Fitting a minibinder to the flagellar chaperone FlgN

The surface this binder covers runs along the helices of FlgN, a bacterial flagellar export chaperone, and mixes greasy side chains with polar and charged ones. The binder has 64 residues, arranged mainly as a short helix and a long one.

The target sequence: MPETHSETAATIARILADLIAEHETLLQAARAHRAALARADRAAIAEAIRAQADSIERIRDLDTLRRNTFGQTISVLDLAATLPDAPRRRVLELAARLREIIQSVRDEQNIVAIASQSLLAHMEGMLQQVAARLNHAGTYGRLGRVDACSTVVSGIDLTR

The starting binder: MDMKEKIDKLQEELKNNPDISEEEYRFLEEIFRVLYKLYEIEEDTKEAEKVYFFKYYYYFPKIL

Backbone model:
């Protein structure tokens, strides 16, 4: 039944292409998030977070469409295995491209997470130095580590 | 105690410390200004990471 295999291949290929395009949008929003964080630009951070959230919801809708169309538990790999050689190769190529861009998004989001963790650690160090100074009021030797109060923290520019 | 509570507590201790010179007081006030700005940035980023990125990307490849 060529129409069944042809319809299946065309439908999954379109869903995969839409997922790829939406992940490209998500990647650009994640890059915008990283860039805004590096500038300490809170408004740009909020916009990048909103853009990522919007894209994630559209990705979820596309994945729901895939599951409703082909079944809740069938993978793209399993579906491709039911296709003739040429449509199978095309579907597998799209799946491989999707895996690559998903990894790029993960890598970018992980960089943001590492920057956030470094920022938190730096803030803890600043708090400890302030606490030590307050406990030893008037003791000048305890402020010798003022480098922790710099305006650049873990690649984040706090000069505005 | 969370980060904001720590910052708030230490800022109150600064305000109530009679032994701090005016120069040191102004220096520490600038540090608190930076700390509050950093806290706001960290809270926005952490909330986004916890809710949106984590839920979708740890499970999605299992269905491809």
């Amino acid at each position: 039944m060529p129409e069944t295999h042809s319809e299946t291949a065309a439908t999954i290929a379109r869903i995969l292409a839409d997922l790829i395009a939406e992940h490209e949008t998500l990647l650009q929003a994640a890059r915008a998030h990283r860039a805004a964080l590096a500038r300490a630009d809170r408004a740009a951070i909020a916009e990048a977070i909103r853009a990522q959230a919007d894209s994630i919801e559209r990705i979820r809708d596309l994945d729901t469409l895939r599951r409703n169309t082909f079944g809740q538990t069938i993978s793209v790999l399993d579906l491709a295995a039911t296709l003739p050689d040429a449509p199978r190769r095309r579907v597998l190529e799209l799946a491989a491209r999707l895996r690559e861009i998903i990894q790029s998004v993960r890598d970018e989001q992980n960089i943001v997470a590492i920057a956030s963790q470094s920022l938190l650690a730096h803030m803890e160090g600043m708090l400890q130095q302030v606490a030590a100074r307050l406990n030893h009021a008037g003791t000048y030797g305890r402020l010798g580590r003022v480098d922790a109060c710099s305006t650049v923290v873990s690649g984040i520019d706090l000069t505005r | 105690m969370d980060m904001k509570e720590k910052i708030d507590k230490l800022q109150e201790e600064l305000k109530n410390n009679p032994d701090i010179s005016e120069e040191e007081y102004r220096f520490l006030e600038e540090i608190f200004r930076v700390l509050y700005k950093l806290y706001e940035i960290e809270e926005d980023t952490k909330e986004a990471e916890k809710v949106y990125f984590f839920k979708y990307y740890y499970y999605f490849p299992k269905i491809l």

Every structure and every effect on binding described here comes from computation, not from an experiment. A script picks the mutations, always in the binder, and each mutant is built on and compared with the current lead, the best design so far.

Problem: Ile20 grazes target Leu134 and Ala137, Ile41 rests on target Ala40 and Ile45, and Tyr58 has no lasting contact. After Ile20→Asp, Ile41→Leu and Tyr58→Met, does predicted binding go down?

Solution: Yes, sharply, and the starting design stays. The mutant cannot be placed reliably on FlgN, so no contacts explain the loss.

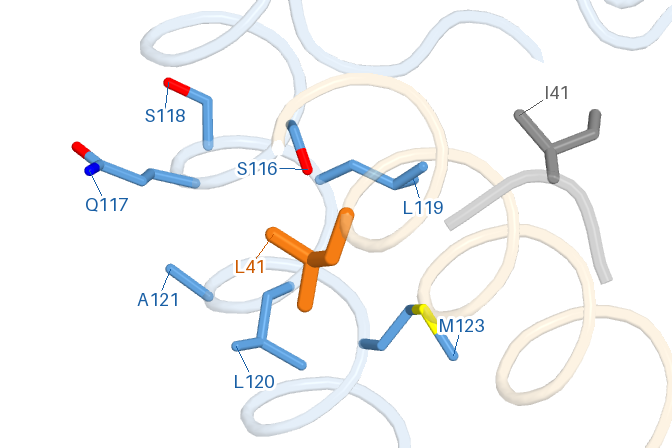
Ile41→Leu, overlaid on the earlier design's pose near target Ser116, Leu119 and Met123, with the old side chain gray, the new one orange and target residues blue. Dashes in these pictures mark polar contacts in a single prediction; a bond that most other predictions lack is treated as absent in the text.

Problem: Leu14 lies against target Leu134, and Asp44 forms a salt bridge with target Arg42. Suppose Leu14→Ile and Asp44→Phe are introduced. What happens to binding?

Solution: It is predicted to weaken greatly, and both are dropped. No convincing complex emerges. Losing the charge pair may matter, as may putting a beta-branched residue in the short helix.

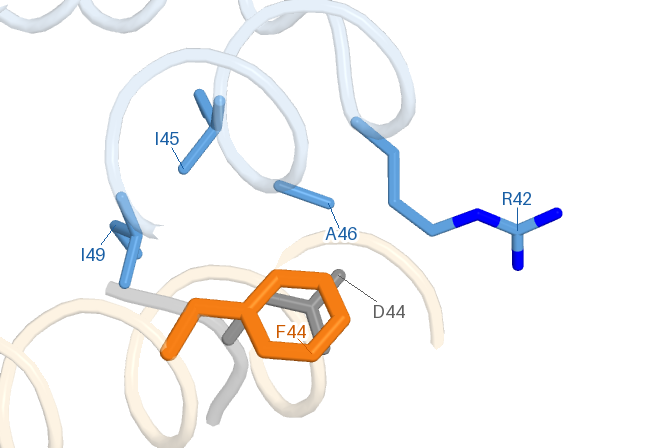
Asp44→Phe beside target Arg42, Ile45 and Ile49.

Problem: Asn17 hydrogen-bonds to the backbone of target Leu134, Leu38 sits against target Leu119, Met123 and Leu158, and Phe53 meets target Gln109. Will Asn17→Leu, Leu38→Met and Phe53→Leu let the binder engage more strongly?

Solution: Yes, more strongly in the model, and this becomes the current lead. Leu17 leans on target Leu134, Leu53 loses steady contact, and Met38 adds target His122 and Met126 to the old partners. Flexible methionine may fill this greasy patch better, though its share of the gain is not isolated.

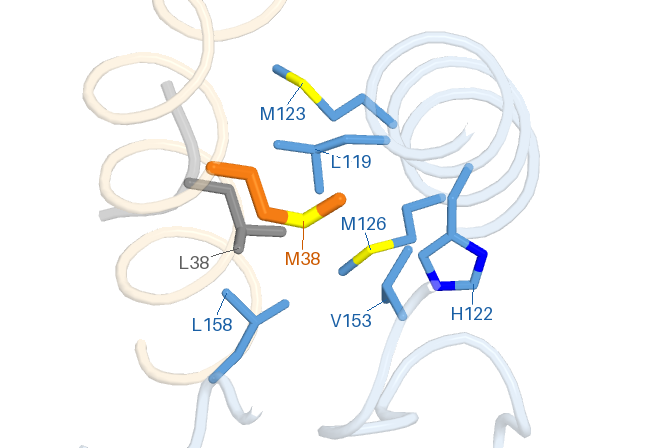
Leu38→Met among target Leu119, His122, Met123 and Met126.

Problem: Ser21 brushes target Arg142, Leu28 lies along target Arg133, and Tyr57 touches target Arg106 while hydrogen-bonding to Gln109. After Ser21→Lys, Leu28→Val and Tyr57→Ala, does predicted binding fall?

Solution: Yes, it falls, and the current lead stands. Val28 shifts to target Leu134, while Lys21 and Ala57 hold nothing steadily. Removing tyrosine's ring and hydroxyl is a plausible cost.

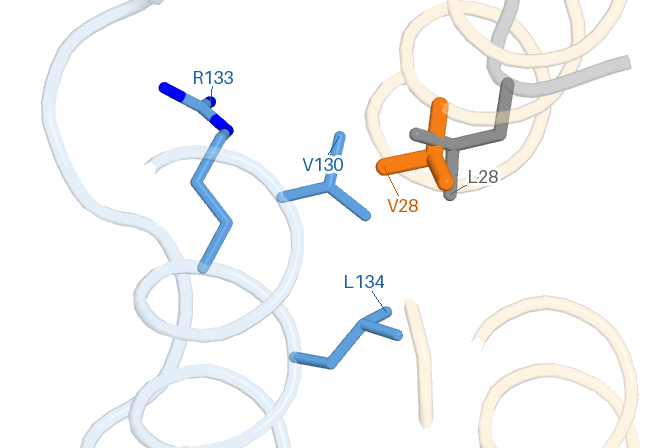
Leu28→Val near target Val130, Arg133 and Leu134.

Problem: Lys37 touches target Ala40 and hydrogen-bonds to the backbone there and at Arg160. Glu42 hydrogen-bonds to target Ser116, and Lys46 has no regular partner. Suppose Lys37→Phe, Glu42→Phe and Lys46→Glu go in. How does binding respond?

Solution: It is predicted to improve, and all three are carried forward. Phe37 meets target Ala40 and Arg42, Phe42 covers target Ser116, Leu119, Leu120 and Met123, and Glu46 takes over the serine hydrogen bond. Together they seem to bury more greasy surface while keeping that hydroxyl satisfied.

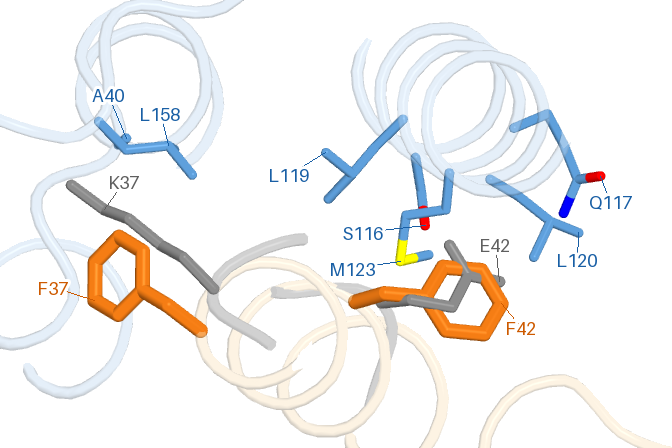
Glu42→Phe and Lys37→Phe with target Ala40, Ser116, Leu119, Leu120 and Met123.

Problem: Leu17 contacts target Leu134, Tyr57 target Arg106 and Gln109, and Ile63 target Asp63 and Arg66. Will Leu17→Val, Tyr57→Glu and Ile63→Tyr strengthen the grip?

Solution: No, the modelled grip is weaker, and none is kept. Val17 moves to target Ala137, Glu57 pairs with target Arg60, and Tyr63 meets target Thr73 and the backbone of Val76. The new salt bridge may be a poor substitute for the ring at binder position 57.

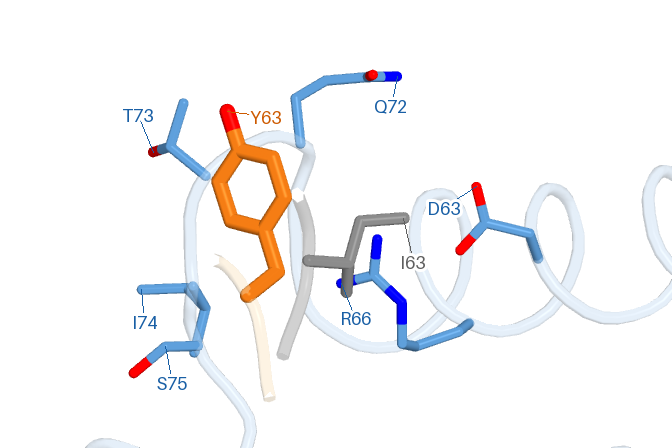
Ile63→Tyr near target Asp63, Arg66 and Thr73.

Problem: Lys6 pairs with target Glu124 and touches Leu127, Leu28 meets target Arg133, and Leu35 nestles among target Met123, Met126 and Leu127. After Lys6→Arg, Leu28→Phe and Leu35→Phe, does computed binding drop?

Solution: Yes, steeply, so the mutant is discarded. Its position on FlgN is uncertain. The rings may not fit spaces that suit leucine.

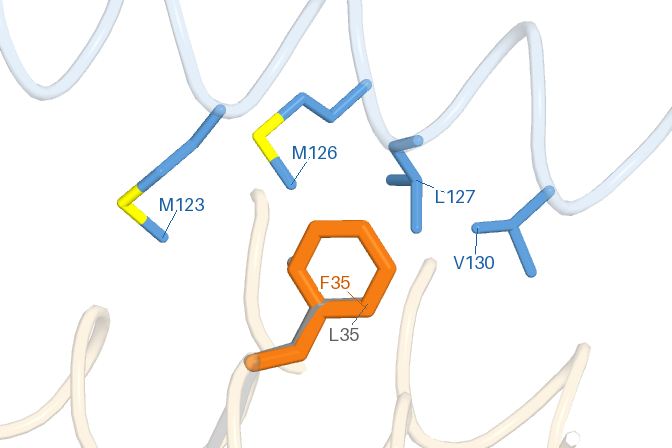
Leu35→Phe among target Met123, Met126, Leu127 and Val130.

Problem: Phe42 covers target Ser116, Leu119, Leu120 and Met123, and Glu46 hydrogen-bonds to that serine. Suppose the binder takes Phe42→Tyr and Glu46→Tyr. What happens to binding?

Solution: Little change is predicted, and the current lead stays. Tyr42 covers the same patch, suggesting that either ring serves. Tyr46 only skims the serine, but binder Glu49 gains a hydrogen bond to the backbone of target Ala113, perhaps compensating.

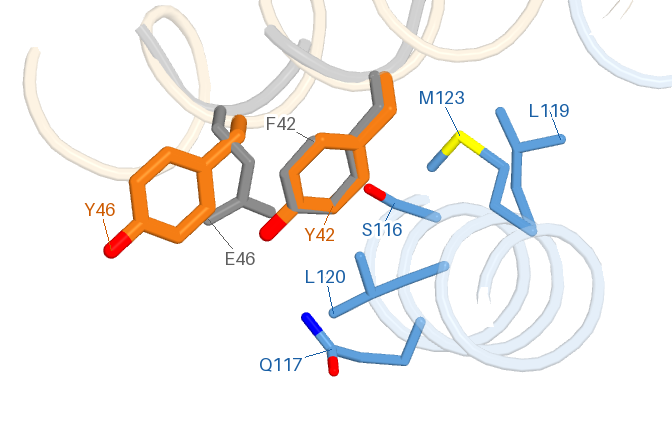
Phe42→Tyr and Glu46→Tyr beside target Ser116, Gln117, Leu119 and Leu120.

Problem: Asp44 pairs with target Arg42, and Tyr52 rests on target Ile49 and Ala53. Will Asp44→Leu and Tyr52→Met make the binder hold more tightly?

Solution: No, about as tightly by prediction, and neither is adopted. Leu44 lies against target Arg42 and Ile45, and Met52 against target Gln52, Ala53 and Ile56. Nonpolar contact can apparently stand in for this salt bridge.

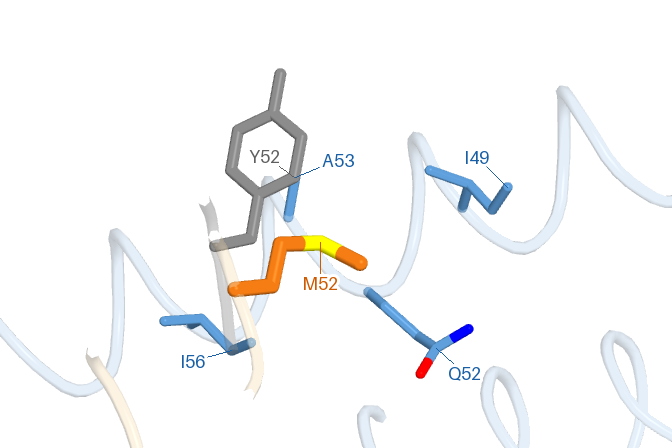
Tyr52→Met with target Ile49, Gln52, Ala53 and Ile56.

Problem: Leu17 touches target Leu134, Met38 sits among target Leu119, His122, Met123 and Met126, and Thr45 hydrogen-bonds to target His33. After Leu17→Asn, Met38→Tyr and Thr45→Ile, does predicted binding decline?

Solution: Yes, by a long way, and the current lead holds. With no dependable structure the cause is unclear, though a rigid tyrosine may crowd the place where methionine bends to fit.

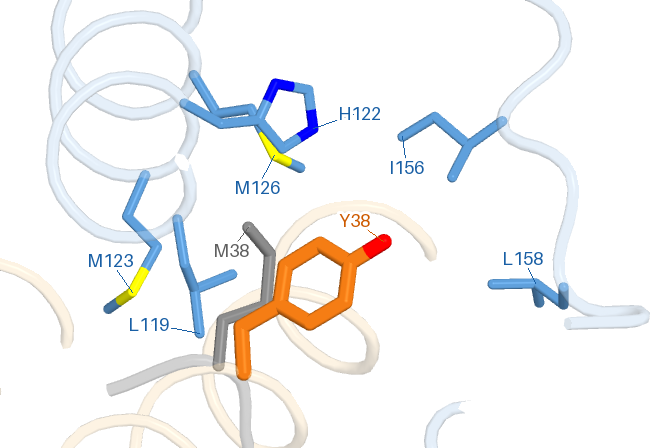
Met38→Tyr among target Leu119, His122, Met123 and Met126.

Problem: Tyr52 contacts target Ile49 and Ala53, Pro61 target Arg106, and Ile63 target Asp63 and Arg66. Suppose Tyr52→Ser, Pro61→Ile and Ile63→Met are made. What becomes of binding?

Solution: It is expected to weaken, so they are set aside. Ile61 finds target Ile102 and Met63 moves to target Thr73 through Val76, but Ser52 hardly reaches target Ile56, and binder Tyr56 loses target His23. Since methionine is tolerated at binder position 52, serine may be too small or polar.

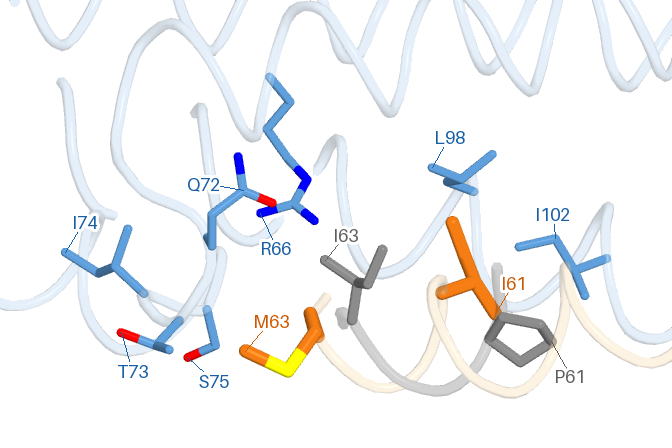
Ile63→Met and Pro61→Ile near target Thr73, Ile74, Ser75 and Ile102.

Problem: Leu35 sits against target Met123, Met126 and Leu127, Asp44 pairs with target Arg42, and Ile63 touches target Asp63 and Arg66. Will Leu35→Arg, Asp44→His and Ile63→Gly give stronger engagement?

Solution: No, the computed engagement is far weaker, and none is retained. No trustworthy bound arrangement appears. Burying arginine's charge among nonpolar side chains is one likely penalty.

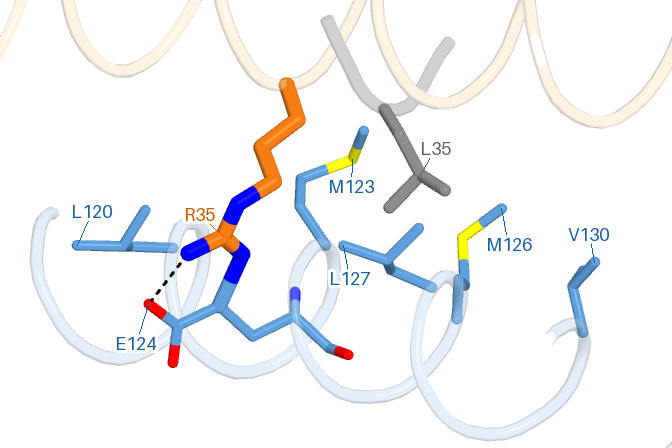
Leu35→Arg facing target Met123, Met126 and Leu127.

Problem: Leu28 lies along target Arg133, and Asp44 bridges to target Arg42. After Leu28→Tyr and Asp44→Trp, does modelled binding go down?

Solution: Yes, severely, leaving the current lead in place. The mutant has no clear seat on FlgN. Leucine is tolerated at binder position 44, so ring bulk at either site seems a likelier cause than lost charge.

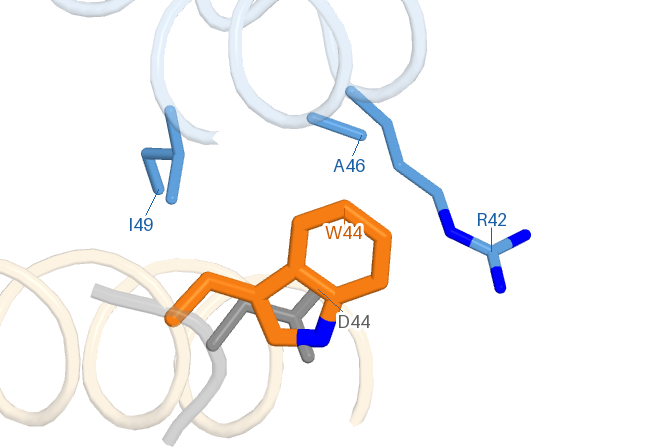
Asp44→Trp beside target Arg42, Ala46 and Ile49.

Problem: Met3 touches target Leu120, Met123, Glu124 and Leu127, and Glu49 rests on target Ala113. Suppose Met3→Ile and Glu49→Phe are introduced. How does binding change?

Solution: It is predicted to improve, making this the current lead. Ile3 keeps the same partners, while Phe49 spreads over target Gln109, Val112 and Ala113. A ring plausibly suits this uncharged patch better than a carboxylate, although either mutation could contribute.

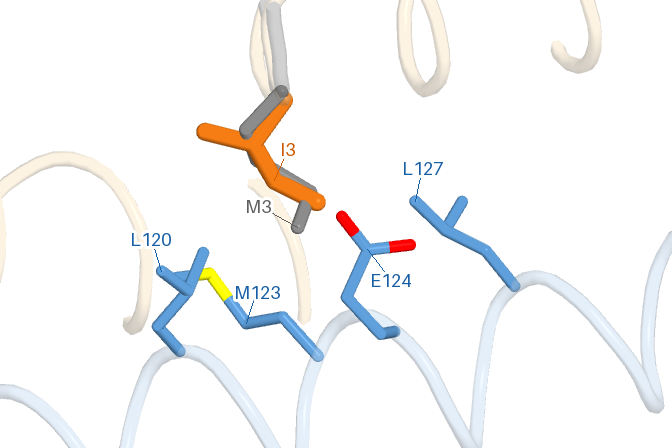
Met3→Ile against target Leu120, Met123, Glu124 and Leu127.

Problem: Pro18 has no lasting contact, Phe27 meets target Arg133 and Cys149, and Phe60 meets target Ile59 and Asp63. Will Pro18→Lys, Phe27→Asp and Phe60→Tyr let the binder engage more strongly?

Solution: No, about as strongly in the model, so nothing is carried over. Lys18 stays free, Asp27 forms a salt bridge with target Arg133, and Tyr60 adds target His23 and Ile102. The arginine seems to accept either a ring or an opposite charge.

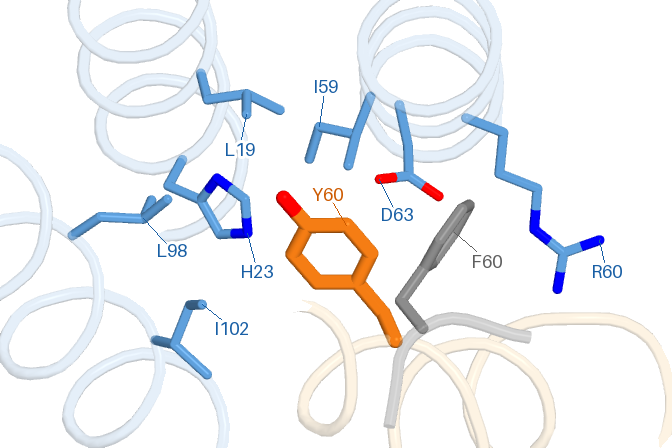
Phe60→Tyr among target His23, Ile59, Asp63 and Ile102.

Problem: Ile20 grazes target Arg142, Glu24 pairs with target Arg133 and touches Arg145, and Leu64 tucks against target Val76, Ala95 and Arg99. After Ile20→Trp, Glu24→Asn and Leu64→Lys, does predicted binding fall?

Solution: Yes, heavily, and the mutant is dropped. Trp20 reaches target Leu134 and Ala137, but Asn24 lets go and Lys64 merely brushes target Ser75 and Val76. Losing both a salt bridge and a greasy anchor probably outweighs any gain.

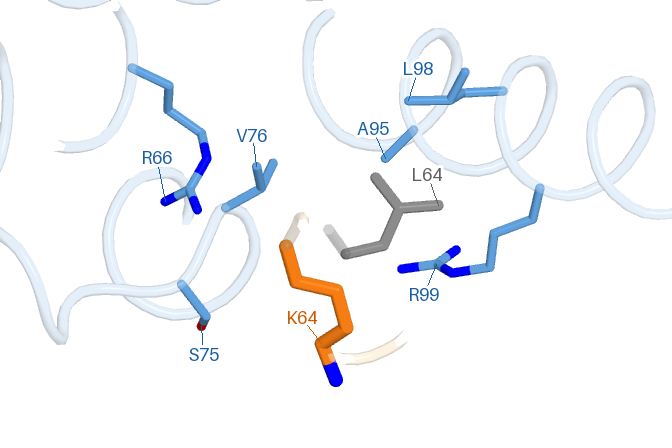
Leu64→Lys near target Ser75, Val76, Ala95 and Arg99.

Problem: Glu24 bridges to target Arg133, Ile31 touches target Cys149, and Thr45 hydrogen-bonds to target His33. Suppose Glu24→Trp, Ile31→Tyr and Thr45→Asn go in. What happens to binding?

Solution: It is expected to weaken drastically, and the current lead remains. The complex is too uncertain to read, but removing the acid at binder position 24 is again a suspect.

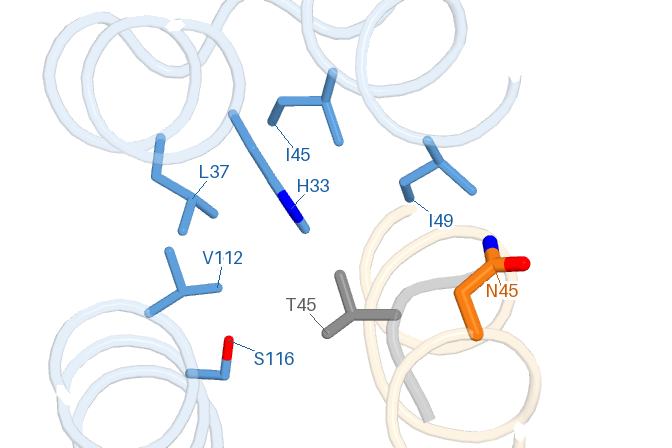
Thr45→Asn with target His33, Leu37 and Ser116.

Problem: Phe32 contacts target Val130, Leu35 contacts target Met123, Met126 and Leu127, and Glu40 pairs with target Arg42. Will Phe32→Tyr, Leu35→Met and Glu40→Met tighten the hold?

Solution: No, the predicted hold is much looser, and all are rejected. Tyr32 loses steady contact, Met35 loses target Met123, and Met40 touches target Arg42 without a salt bridge. These modest losses may add up.

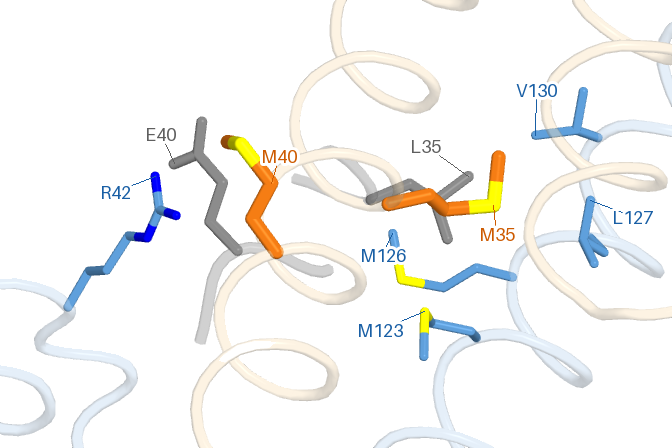
Leu35→Met and Glu40→Met with target Arg42, Met123, Met126 and Leu127.

Problem: Leu10 touches target Leu127, Ala131 and Leu134, Phe27 meets target Arg133 and Cys149, and Thr45 hydrogen-bonds to target His33. After Leu10→Lys, Phe27→Asp and Thr45→Ile, does computed binding go down?

Solution: No, it stays about level, and the current lead is kept. Lys10 still reaches target Leu127 and Leu134, presumably with its hydrocarbon stem. Asp27 pairs with target Arg133, and Ile45 moves to target Leu37. The earlier collapse involving Thr45→Ile therefore probably owes more to Met38→Tyr or Leu17→Asn.

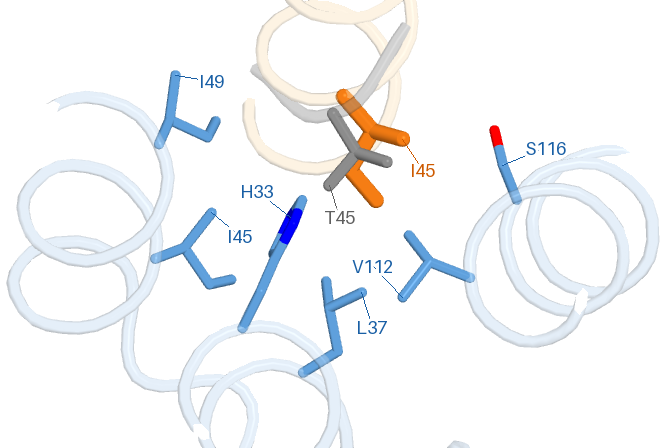
Thr45→Ile near target His33, Leu37 and Val112.

The best design overall carries Met3→Ile, Asn17→Leu, Lys37→Phe, Leu38→Met, Glu42→Phe, Lys46→Glu, Glu49→Phe and Phe53→Leu. Its predicted binding is far better than the starting binder's, and its interface is modelled with confidence.

Its sequence: MDIKEKIDKLQEELKNLPDISEEEYRFLEEIFRVLYFMYEIFEDTEEAFKVYLFKYYYYFPKIL

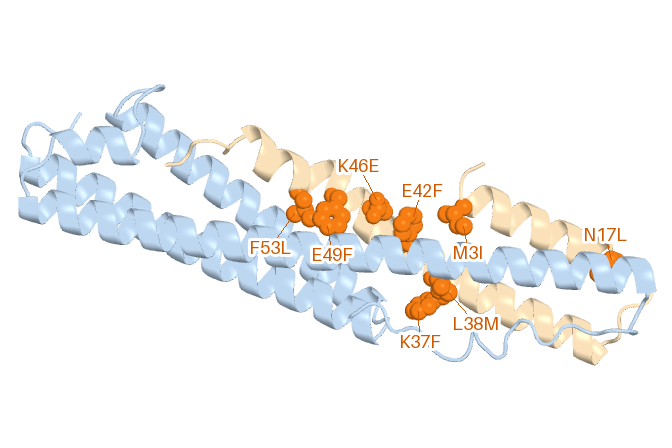
The whole final complex, with FlgN pale blue, the binder pale orange and side chains that differ from the start as orange spheres.

The predictions favor a binder that covers FlgN's greasy stretch from Leu119 to Leu134 with well-fitted nonpolar side chains: binder Ile3, Phe32, Leu35, a flexible Met38 and an aromatic ring at position 42. Binder Phe37 and Phe49 extend that cover to target Ala40 and Val112, while a large residue at binder position 52, Tyr57 and a greasy Leu64 appear to secure the far end. Among polar contacts, they favor binder Glu24 facing target Arg133, binder Glu40 facing target Arg42 and binder Lys6 facing target Glu124. Binder positions 10, 27, 45, 46 and 60 look more forgiving.

Because the mutations come in groups, each warning is an inference. The predictions favor leaving binder Leu35 alone, keeping rings out of binder positions 28, 38 and 44, and avoiding mutations that strip the acid from Glu24, cut Tyr52 or Tyr57 down to a small side chain, or put a charge in place of Leu64.